Side-chain swaps in a minibinder for DNA polymerase IV

The starting design was a 63-residue minibinder with three helices, set against the UmuC domain of DNA polymerase IV from Clostridium acetobutylicum.

Target sequence: IFHVDVNSAFLSWTAVEKLKNGEDIDIRKVPSVIGGDEKSRHGVVLAKSTPAKKYGIVTGESLYHARKKCPNILVFPPRFDTYRKASESMMNLLKRFTPHIEKYSIDECFMDVTNDLRGMESVEFASIIKERIKNELGFTVNVGISTNRLLAKMASELNKPDKINTLYKHEIKDKMWPLPVGELFMVG

Starting design: SAAERSRLARLGRRLASLLMKNKRKTFGQLSPAVRNEIYALLEELDDNDGVDAFRDALREANQ

Predicted structure:
């Protein structure tokens, strides 16, 4: 089982659209966020760039607090039509590798590739998929690999971004036991 | 079936409850009994309906 999870999906998909429209700056490379309901004082961070993460900005915090941490942060509105189209494009690309795809959310899916490896190692097959998404669609994903769906989802969270992580049952003690329960299952 | 969905919802809520109660601990700090219950629940929820039930239970717990 692979769990495919788009890295900072709303921001990455906004960045790809802006570059396709001829903009010179990739917002993934500067301190930036997608901000929900920017006109209200209840606006929150929906997604962040890697540079924004370095200022201590976290998903779910208010835009007010994010601006205190980084006064020059760029804030972009959510673009759900863009996100829907990018998600569809990714799902259509993934269907070229296997018919066994289960959408989990707009930016996550499971793939059962058991009968599609054709002698290839699981990590190698995941690498081909990850690089195909990057080269054709312009954004990165994490791929988590296990024999169990929930373990595969946890594996995709271990090291980010643009990574392939395994969490097989025999790896649980070494890879999972050192980690806080709340971080691995994305509690909240 | 409705009975199977109800069972998965209960198991999803149980897993979410165990994780929330212990969220500040590492998995290694859990008792063997708690860890083994979590492992059993991961196996029971290993299908689309089970994963959905767990996701729904986590969302409710985080509200």
């Amino acid at each position: 089982i692979f769990h495919v999870d788009v890295n900072s999906a709303f921001l990455s998909w906004t960045a790809v659209e802006k570059l396709k429209n001829g903009e010179d700056i990739d917002i993934r490379k500067v301190p930036s966020v997608i901000g929900g309901d920017e006109k209200s004082r209840h606006g929150v961070v929906l997604a962040k760039s890697t540079p924004a993460k370095k200022y201590g900005i976290v998903t779910g915090e208010s835009l007010y607090h994010a601006r205190k941490k980084c006064p020059n942060i760029l804030v972009f509105p959510p673009r759900f039509d863009t996100y829907r189209k990018a998600s569809e494009s990714m799902m259509n690309l993934l269907k070229r590798f296997t018919p066994h795809i289960e959408k989990y959310s707009i930016d996550e899916c499971f793939m059962d590739v058991t009968n599609d490896l054709r002698g290839m190692e699981s990590v190698e097959f995941a690498s081909i998929i990850k690089e195909r998404i990057k080269n054709e669609l312009g954004f990165t994903v994490n791929v988590g690999i296990s024999t169990n769906r929930l373990l595969a989802k946890m594996a995709s969270e271990l090291n980010k971004p643009d990574k392939i992580n395994t969490l097989y049952k025999h790896e649980i003690k070494d890879k999972m036991w050192p980690l806080p329960v709340g971080e691995l299952f994305m509690v909240g | 079936s409705a009975a199977e969905r109800s069972r998965l919802a209960r198991l999803g809520r149980r897993l979410a409850s165990l994780l929330m109660k212990n969220k500040r601990k590492t998995f290694g700090q859990l008792s063997p009994a708690v860890r083994n219950e979590i492992y059993a629940l991961l196996e029971e929820l290993d299908d689309n309906d089970g994963v959905d039930a767990f996701r729904d239970a986590l969302r409710e717990a985080n509200q």

All structures and effects on binding were computational judgments of a predicted interface, not measurements. Residues numbered up to 63 here belong to the binder, and those above 100 to the target.

The binder's first helix and following loop covered a largely hydrophobic stretch from Met176 to Val187. The second helix lay across Leu150, Leu151 and Ile172, and the third reached Tyr104. Each trial altered the best design so far, called the current lead, and only improvements were carried forward.

The first trial changed lysine 25 to methionine, arginine 35 to methionine and aspartate 47 to glutamine. Lys25 had shared a backbone hydrogen bond with Val181, Arg35 had rested on Trp177, and Asp47 had grazed Arg149. The swaps yielded a binder predicted to grip less firmly than the start. The backbone bond survived and Gln47 still grazed Arg149, but Met35 only brushed Met176 and Trp177. Poorer cover of Trp177 was a plausible cause, though not isolated.

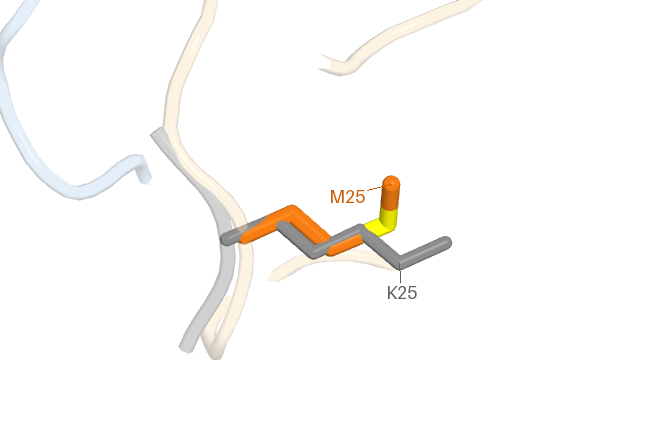
Lysine 25 to methionine, with the old side chain gray and the new orange; target residues, blue elsewhere, are too distant to appear. Dashes in these pictures mark polar contacts in a single prediction; the description keeps to bonds found in a majority of the models.

The second trial changed leucine 45 to isoleucine in the second helix, where the leucine had skimmed Leu150. The binder was predicted to be far looser than the current lead. Ile45 met Leu150 more fully, but Leu42 lost its backbone hydrogen bond to Asn148, and Phe27 left Leu184. Branching near the backbone may have shifted the helix.

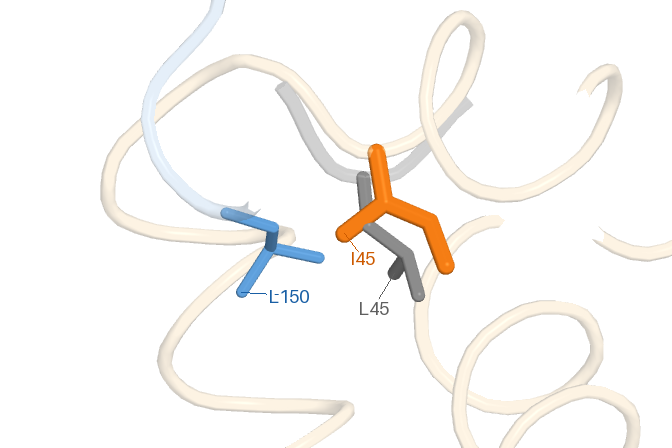
Leucine 45 to isoleucine, beside the target's Leu150.

The third trial changed leucine 19 to isoleucine, valine 51 to serine and aspartate 52 to valine. Leu19 had touched Val181 and Phe185, Val51 had sat among Tyr104, Phe110, Arg149 and Leu150, and Asp52 had lacked a steady partner. Introduced into the current lead, the swaps produced a predicted gain in binding and were kept. Ile19 retained both partners, Ser51 hydrogen-bonded through its backbone to Tyr104, and Val52 brushed that ring. Leu58 and Asn62 settled on Val187, suggesting a better-seated third helix, though this trial could not apportion credit.

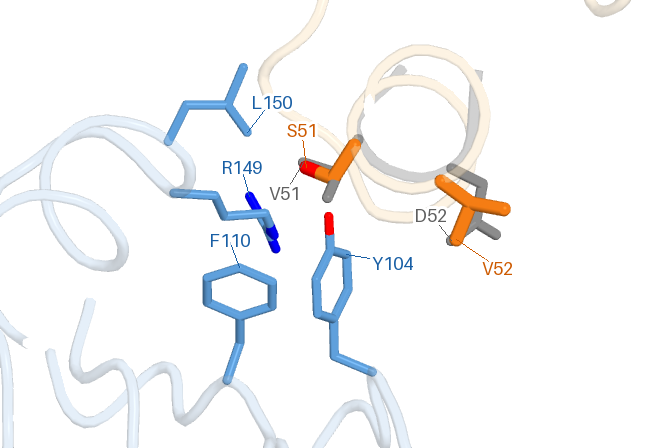
Valine 51 to serine and aspartate 52 to valine, with the target's Tyr104, Phe110, Arg149 and Leu150.

The fourth trial changed asparagine 22 to methionine, phenylalanine 27 to leucine and tyrosine 39 to tryptophan. Asn22 had grazed Val181, Phe27 had nestled among Met176, Trp177, Val181 and Leu184, and Tyr39 had touched Ile172 and hydrogen-bonded to Trp177. The resulting binder was predicted to grip far less firmly. Met22 stayed peripheral, Leu27 lost Val181 and a backbone bond to Leu179, and Trp39 lost the bond to Trp177. The salt bridge from Glu43 to Lys169 also went. Replacing either aromatic residue could have been responsible.

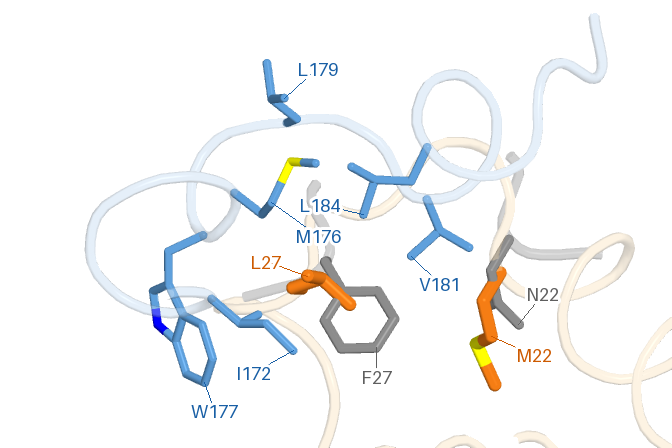
Phenylalanine 27 to leucine and asparagine 22 to methionine, with target residues including Trp177, Leu179 and Val181.

The fifth trial changed asparagine 62 to phenylalanine at the end of the third helix, where it had met Val187. The computed outcome was a looser binder. Phe62 lay against Met186 instead, while Met20 and Lys23 both lost Val187, so the ring may have disturbed packing around that target loop.

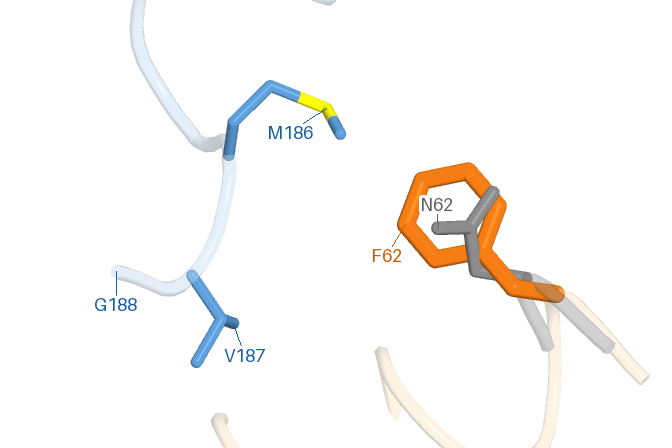
Asparagine 62 to phenylalanine, with the target's Met186, Val187 and Gly188.

The sixth trial changed aspartate 47 to serine, at a loop position in faint contact with Arg149. In the current lead, it produced a slight predicted gain and was kept. Ser47 touched Arg149 just as faintly, and the contacts did not explain the difference.

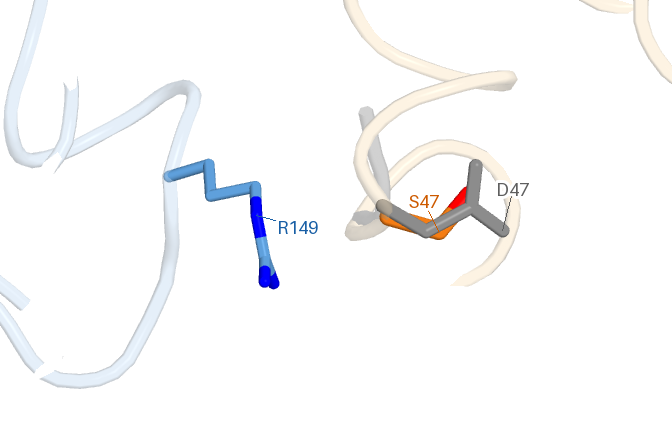
Aspartate 47 to serine, beside the target's Arg149.

The seventh trial changed isoleucine 19 to leucine, restoring the first helix's starting residue against Val181 and Phe185. This yielded a binder expected to grip less firmly. Leu19 kept those partners, but Phe27 lost Leu184, and Leu58 and Asn62 lost Val187. Isoleucine thus appeared useful in itself, perhaps by influencing how other residues sat.

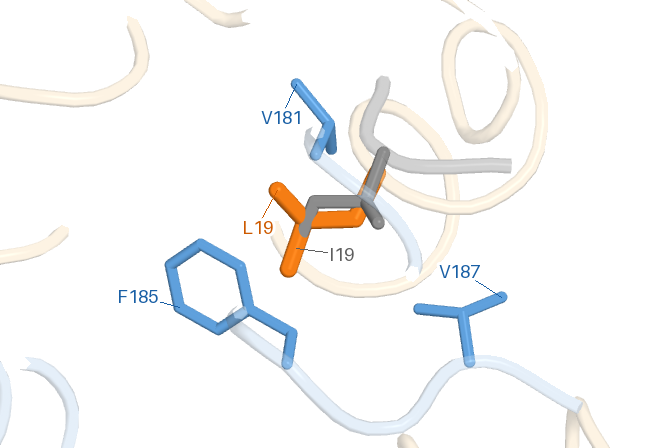
Isoleucine 19 to leucine, with the target's Val181, Phe185 and Val187.

The eighth trial changed arginine 35 to tryptophan and asparagine 48 to arginine. The old residues had leaned on Trp177 and Glu102, respectively. The binder was modelled as looser than the current lead. Trp35 spread over Ile172, Met176 and Trp177, while Arg48 kept Glu102 and bonded to the backbone of Lys103. However, Tyr39 lost its hydrogen bond and Glu43 its salt bridge, which may have outweighed the added packing.

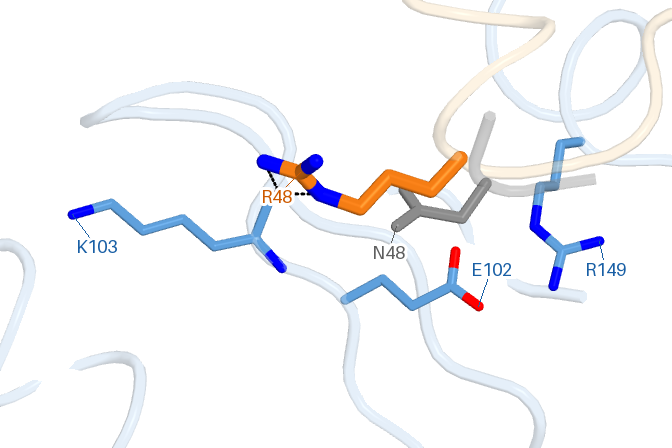
Asparagine 48 to arginine, with the target's Glu102, Lys103 and Arg149.

The ninth trial changed glycine 28 to tyrosine, where the loop had hydrogen-bonded to Trp177, backbone to backbone. Introduced into the current lead, the swap produced a predicted loss in binding. Tyr28 lay on Trp177 and Pro178, but that bond vanished, as did the one from Phe27 to Leu179. Glycine probably allowed the backbones their close approach.

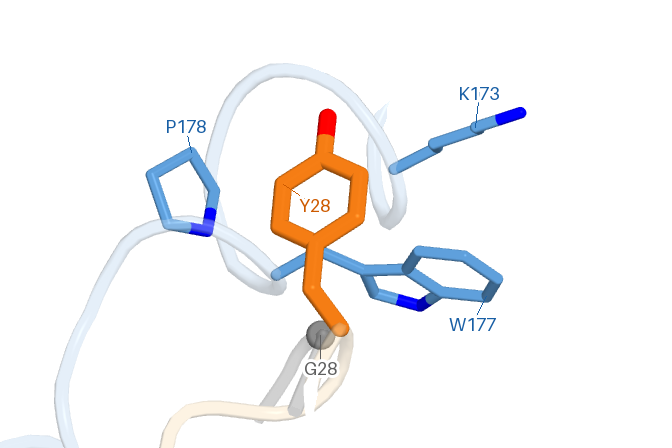
Glycine 28 to tyrosine, with the target's Lys173, Trp177 and Pro178.

The tenth trial changed aspartate 46 to alanine. This loop aspartate had touched Asn148 and held Arg149 by both a salt bridge and a hydrogen bond to its backbone. The swap yielded a weaker predicted grip. Ala46 still met Asn148 and bonded to Arg149 through its own backbone, but the charge pairing was gone, which likely accounted for the loss.

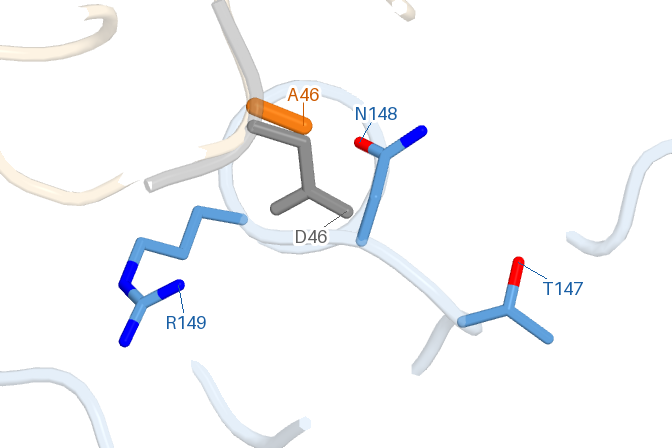
Aspartate 46 to alanine, with the target's Thr147, Asn148 and Arg149.

The eleventh trial changed isoleucine 19 to tryptophan, again facing Val181 and Phe185. The binder was predicted to be on par with the current lead, so isoleucine stayed. Trp19 also reached Met154 and Val187 and bonded to the backbones of Val181 and Leu184, while Leu30 lost Val181. The site apparently had room for bulk without rewarding it.

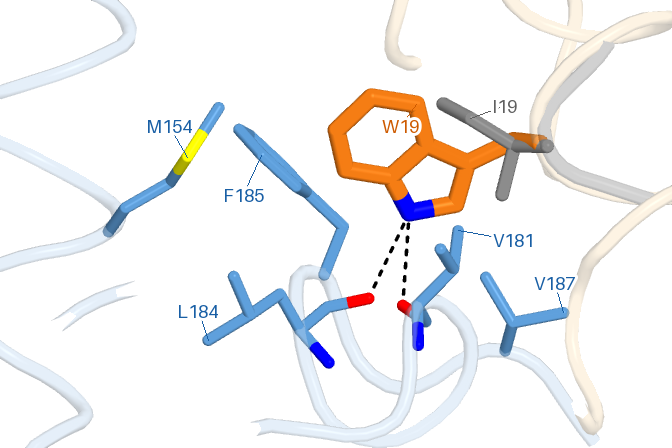
Isoleucine 19 to tryptophan, with the target's Met154, Val181, Leu184, Phe185 and Val187.

The twelfth trial changed lysine 25 to leucine, at the loop position whose backbone bonded to Val181. Placed in the current lead, it produced no net change in computed binding. Leu25 kept the bond, suggesting that the main chain did the work here.

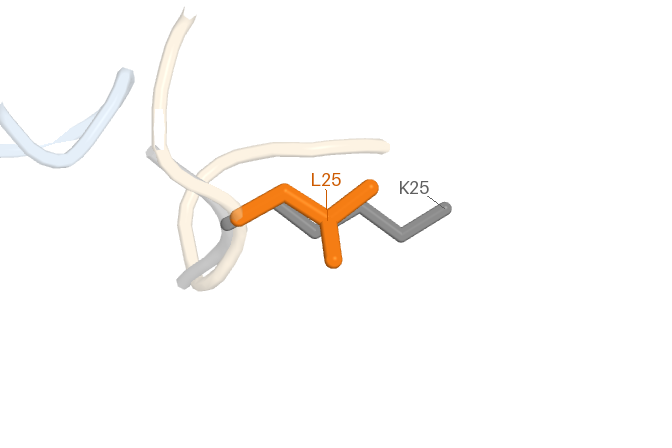
Lysine 25 to leucine, with no target residue near enough to show.

The thirteenth trial changed lysine 23 to arginine. This loop lysine had touched Val187 and Gly188 and hydrogen-bonded to the backbones of Gly182 and Gly188. The swap yielded a binder predicted to grip about as firmly. Arg23 kept only the bond to Gly182, so the lysine's other contacts seemed dispensable.

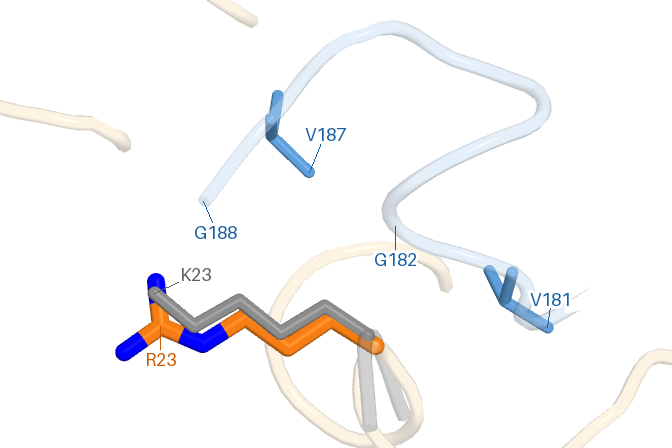
Lysine 23 to arginine, with the target's Val181, Gly182, Val187 and Gly188.

The fourteenth trial changed lysine 25 to phenylalanine and arginine 55 to tyrosine. Lys25 had offered its backbone to Val181, while Arg55 had lain on Tyr104 and bonded to its backbone. The binder was predicted to be slightly tighter and became the current lead. Phe25 preserved the backbone bond, Tyr55 met Leu150 and Lys153, and Ser51 and Val52 closed against Tyr104. This repacking of the third helix was a plausible cause, but neither swap was tested alone.

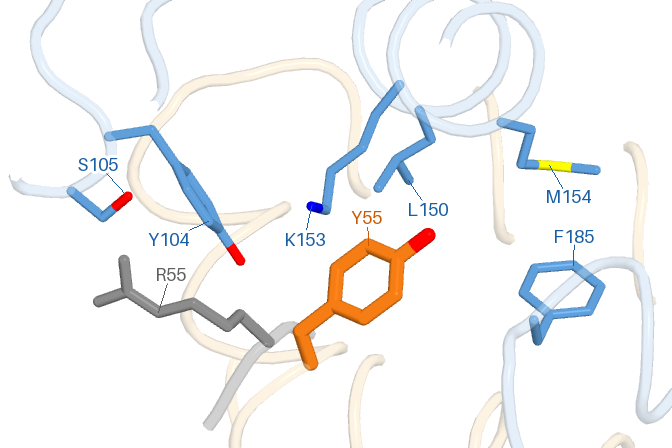
Arginine 55 to tyrosine, with target residues including Tyr104, Leu150 and Lys153.

The fifteenth trial changed asparagine 48 to proline, where the asparagine had touched Glu102 and bonded to the backbone of Lys103. Introduced into the current lead, it produced no net predicted change. Pro48 gave up that bond and rested against Glu102 and Arg149. Its place at the start of the third helix probably made proline tolerable.

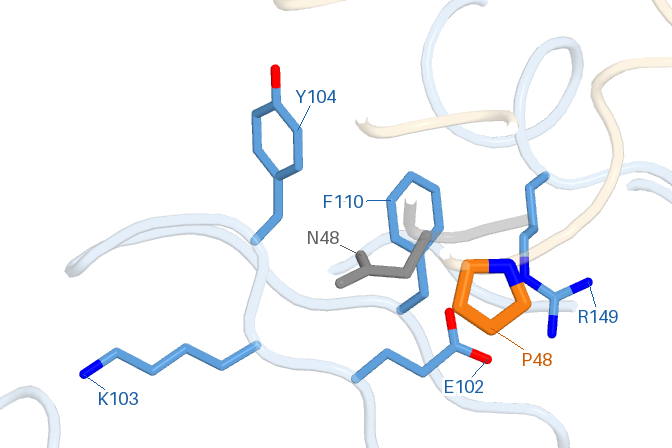
Asparagine 48 to proline, with target residues including Glu102, Lys103 and Arg149.

The sixteenth trial changed threonine 26 to methionine, in the loop running along Pro178, Leu179 and Pro180. The resulting binder was expected to grip about as firmly. Met26 lost Pro178, and Phe27 its backbone bond to Trp177, but the remaining loop contacts apparently sufficed.

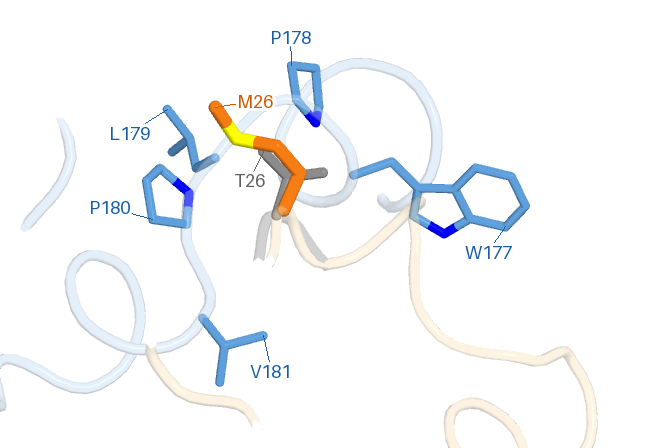
Threonine 26 to methionine, with the target's Trp177 through Val181.

The seventeenth trial changed phenylalanine 27 to methionine, amid Met176, Trp177, Val181 and Leu184. The modelled binder was on par with the current lead. Met27 kept all those partners and the backbone bonds to Trp177 and Leu179, suggesting that a flexible hydrophobic chain could stand in for the ring.

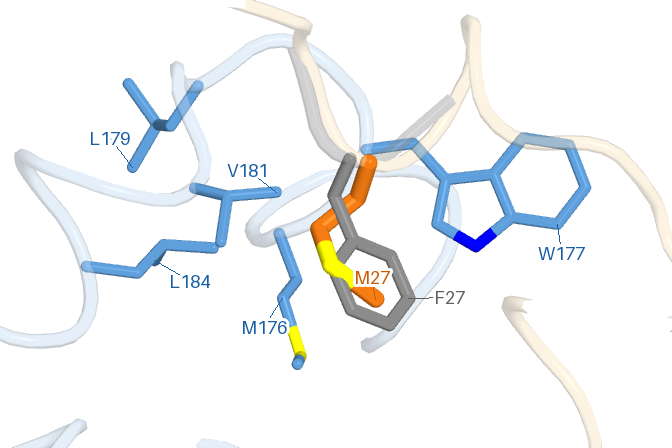
Phenylalanine 27 to methionine, with the target's Met176, Trp177, Leu179, Val181 and Leu184.

The eighteenth trial changed tyrosine 39 to tryptophan alone, where the second helix had touched Ile172 and hydrogen-bonded to Trp177. In the current lead, it produced a large predicted loss. Trp39 lay against Lys169, Ile172 and Lys173 without that bond, and Phe27 lost Met176 and its bond to Leu179. The larger ring, lacking a hydroxyl, probably unsettled the nearby loop, and may have done similar harm in the fourth trial.

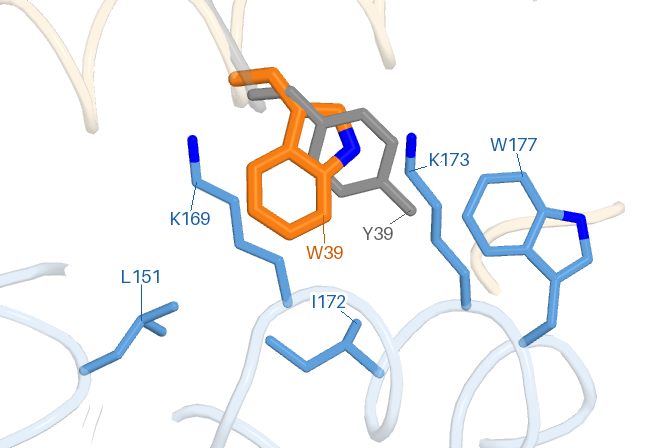
Tyrosine 39 to tryptophan, with the target's Leu151, Lys169, Ile172, Lys173 and Trp177.

The best design overall came from the fourteenth trial and differed from the start by Ile19, Phe25, Ser47, Ser51, Val52 and Tyr55. It had a confidently modelled interface and was predicted to bind far better than the start.

Final design: SAAERSRLARLGRRLASLIMKNKRFTFGQLSPAVRNEIYALLEELDSNDGSVAFYDALREANQ

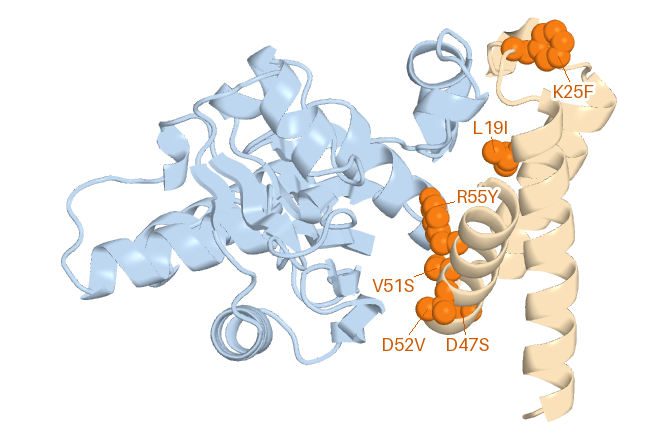
The final complex, with the target pale blue, the binder pale orange and side chains differing from the start as orange spheres.

Taken together, the predictions favored hydrophobic cover of the target from Met176 to Val187, with the binder's loop paired closely to the target's backbone. Phenylalanine or methionine served at position 27, and glycine suited 28. Position 19 preferred isoleucine to leucine and tolerated tryptophan. On the third helix, Ser51, Val52 and Tyr55 were favored near Tyr104 and Leu150, though only as parts of combined swaps. Positions 23, 25, 26 and 48 accepted the single swaps tried.

The predictions also favored keeping the polar anchors: tyrosine at 39 for Trp177, aspartate at 46 for Arg149 and, less directly, Glu43 opposite Lys169. Both variants that replaced Arg35 fared worse, although each carried other swaps. The changes to avoid were tryptophan at 39 and isoleucine at 45 above all, then alanine at 46 and aromatic bulk at 28 or 62. Added packing often failed to help when it displaced established hydrogen bonds or salt bridges.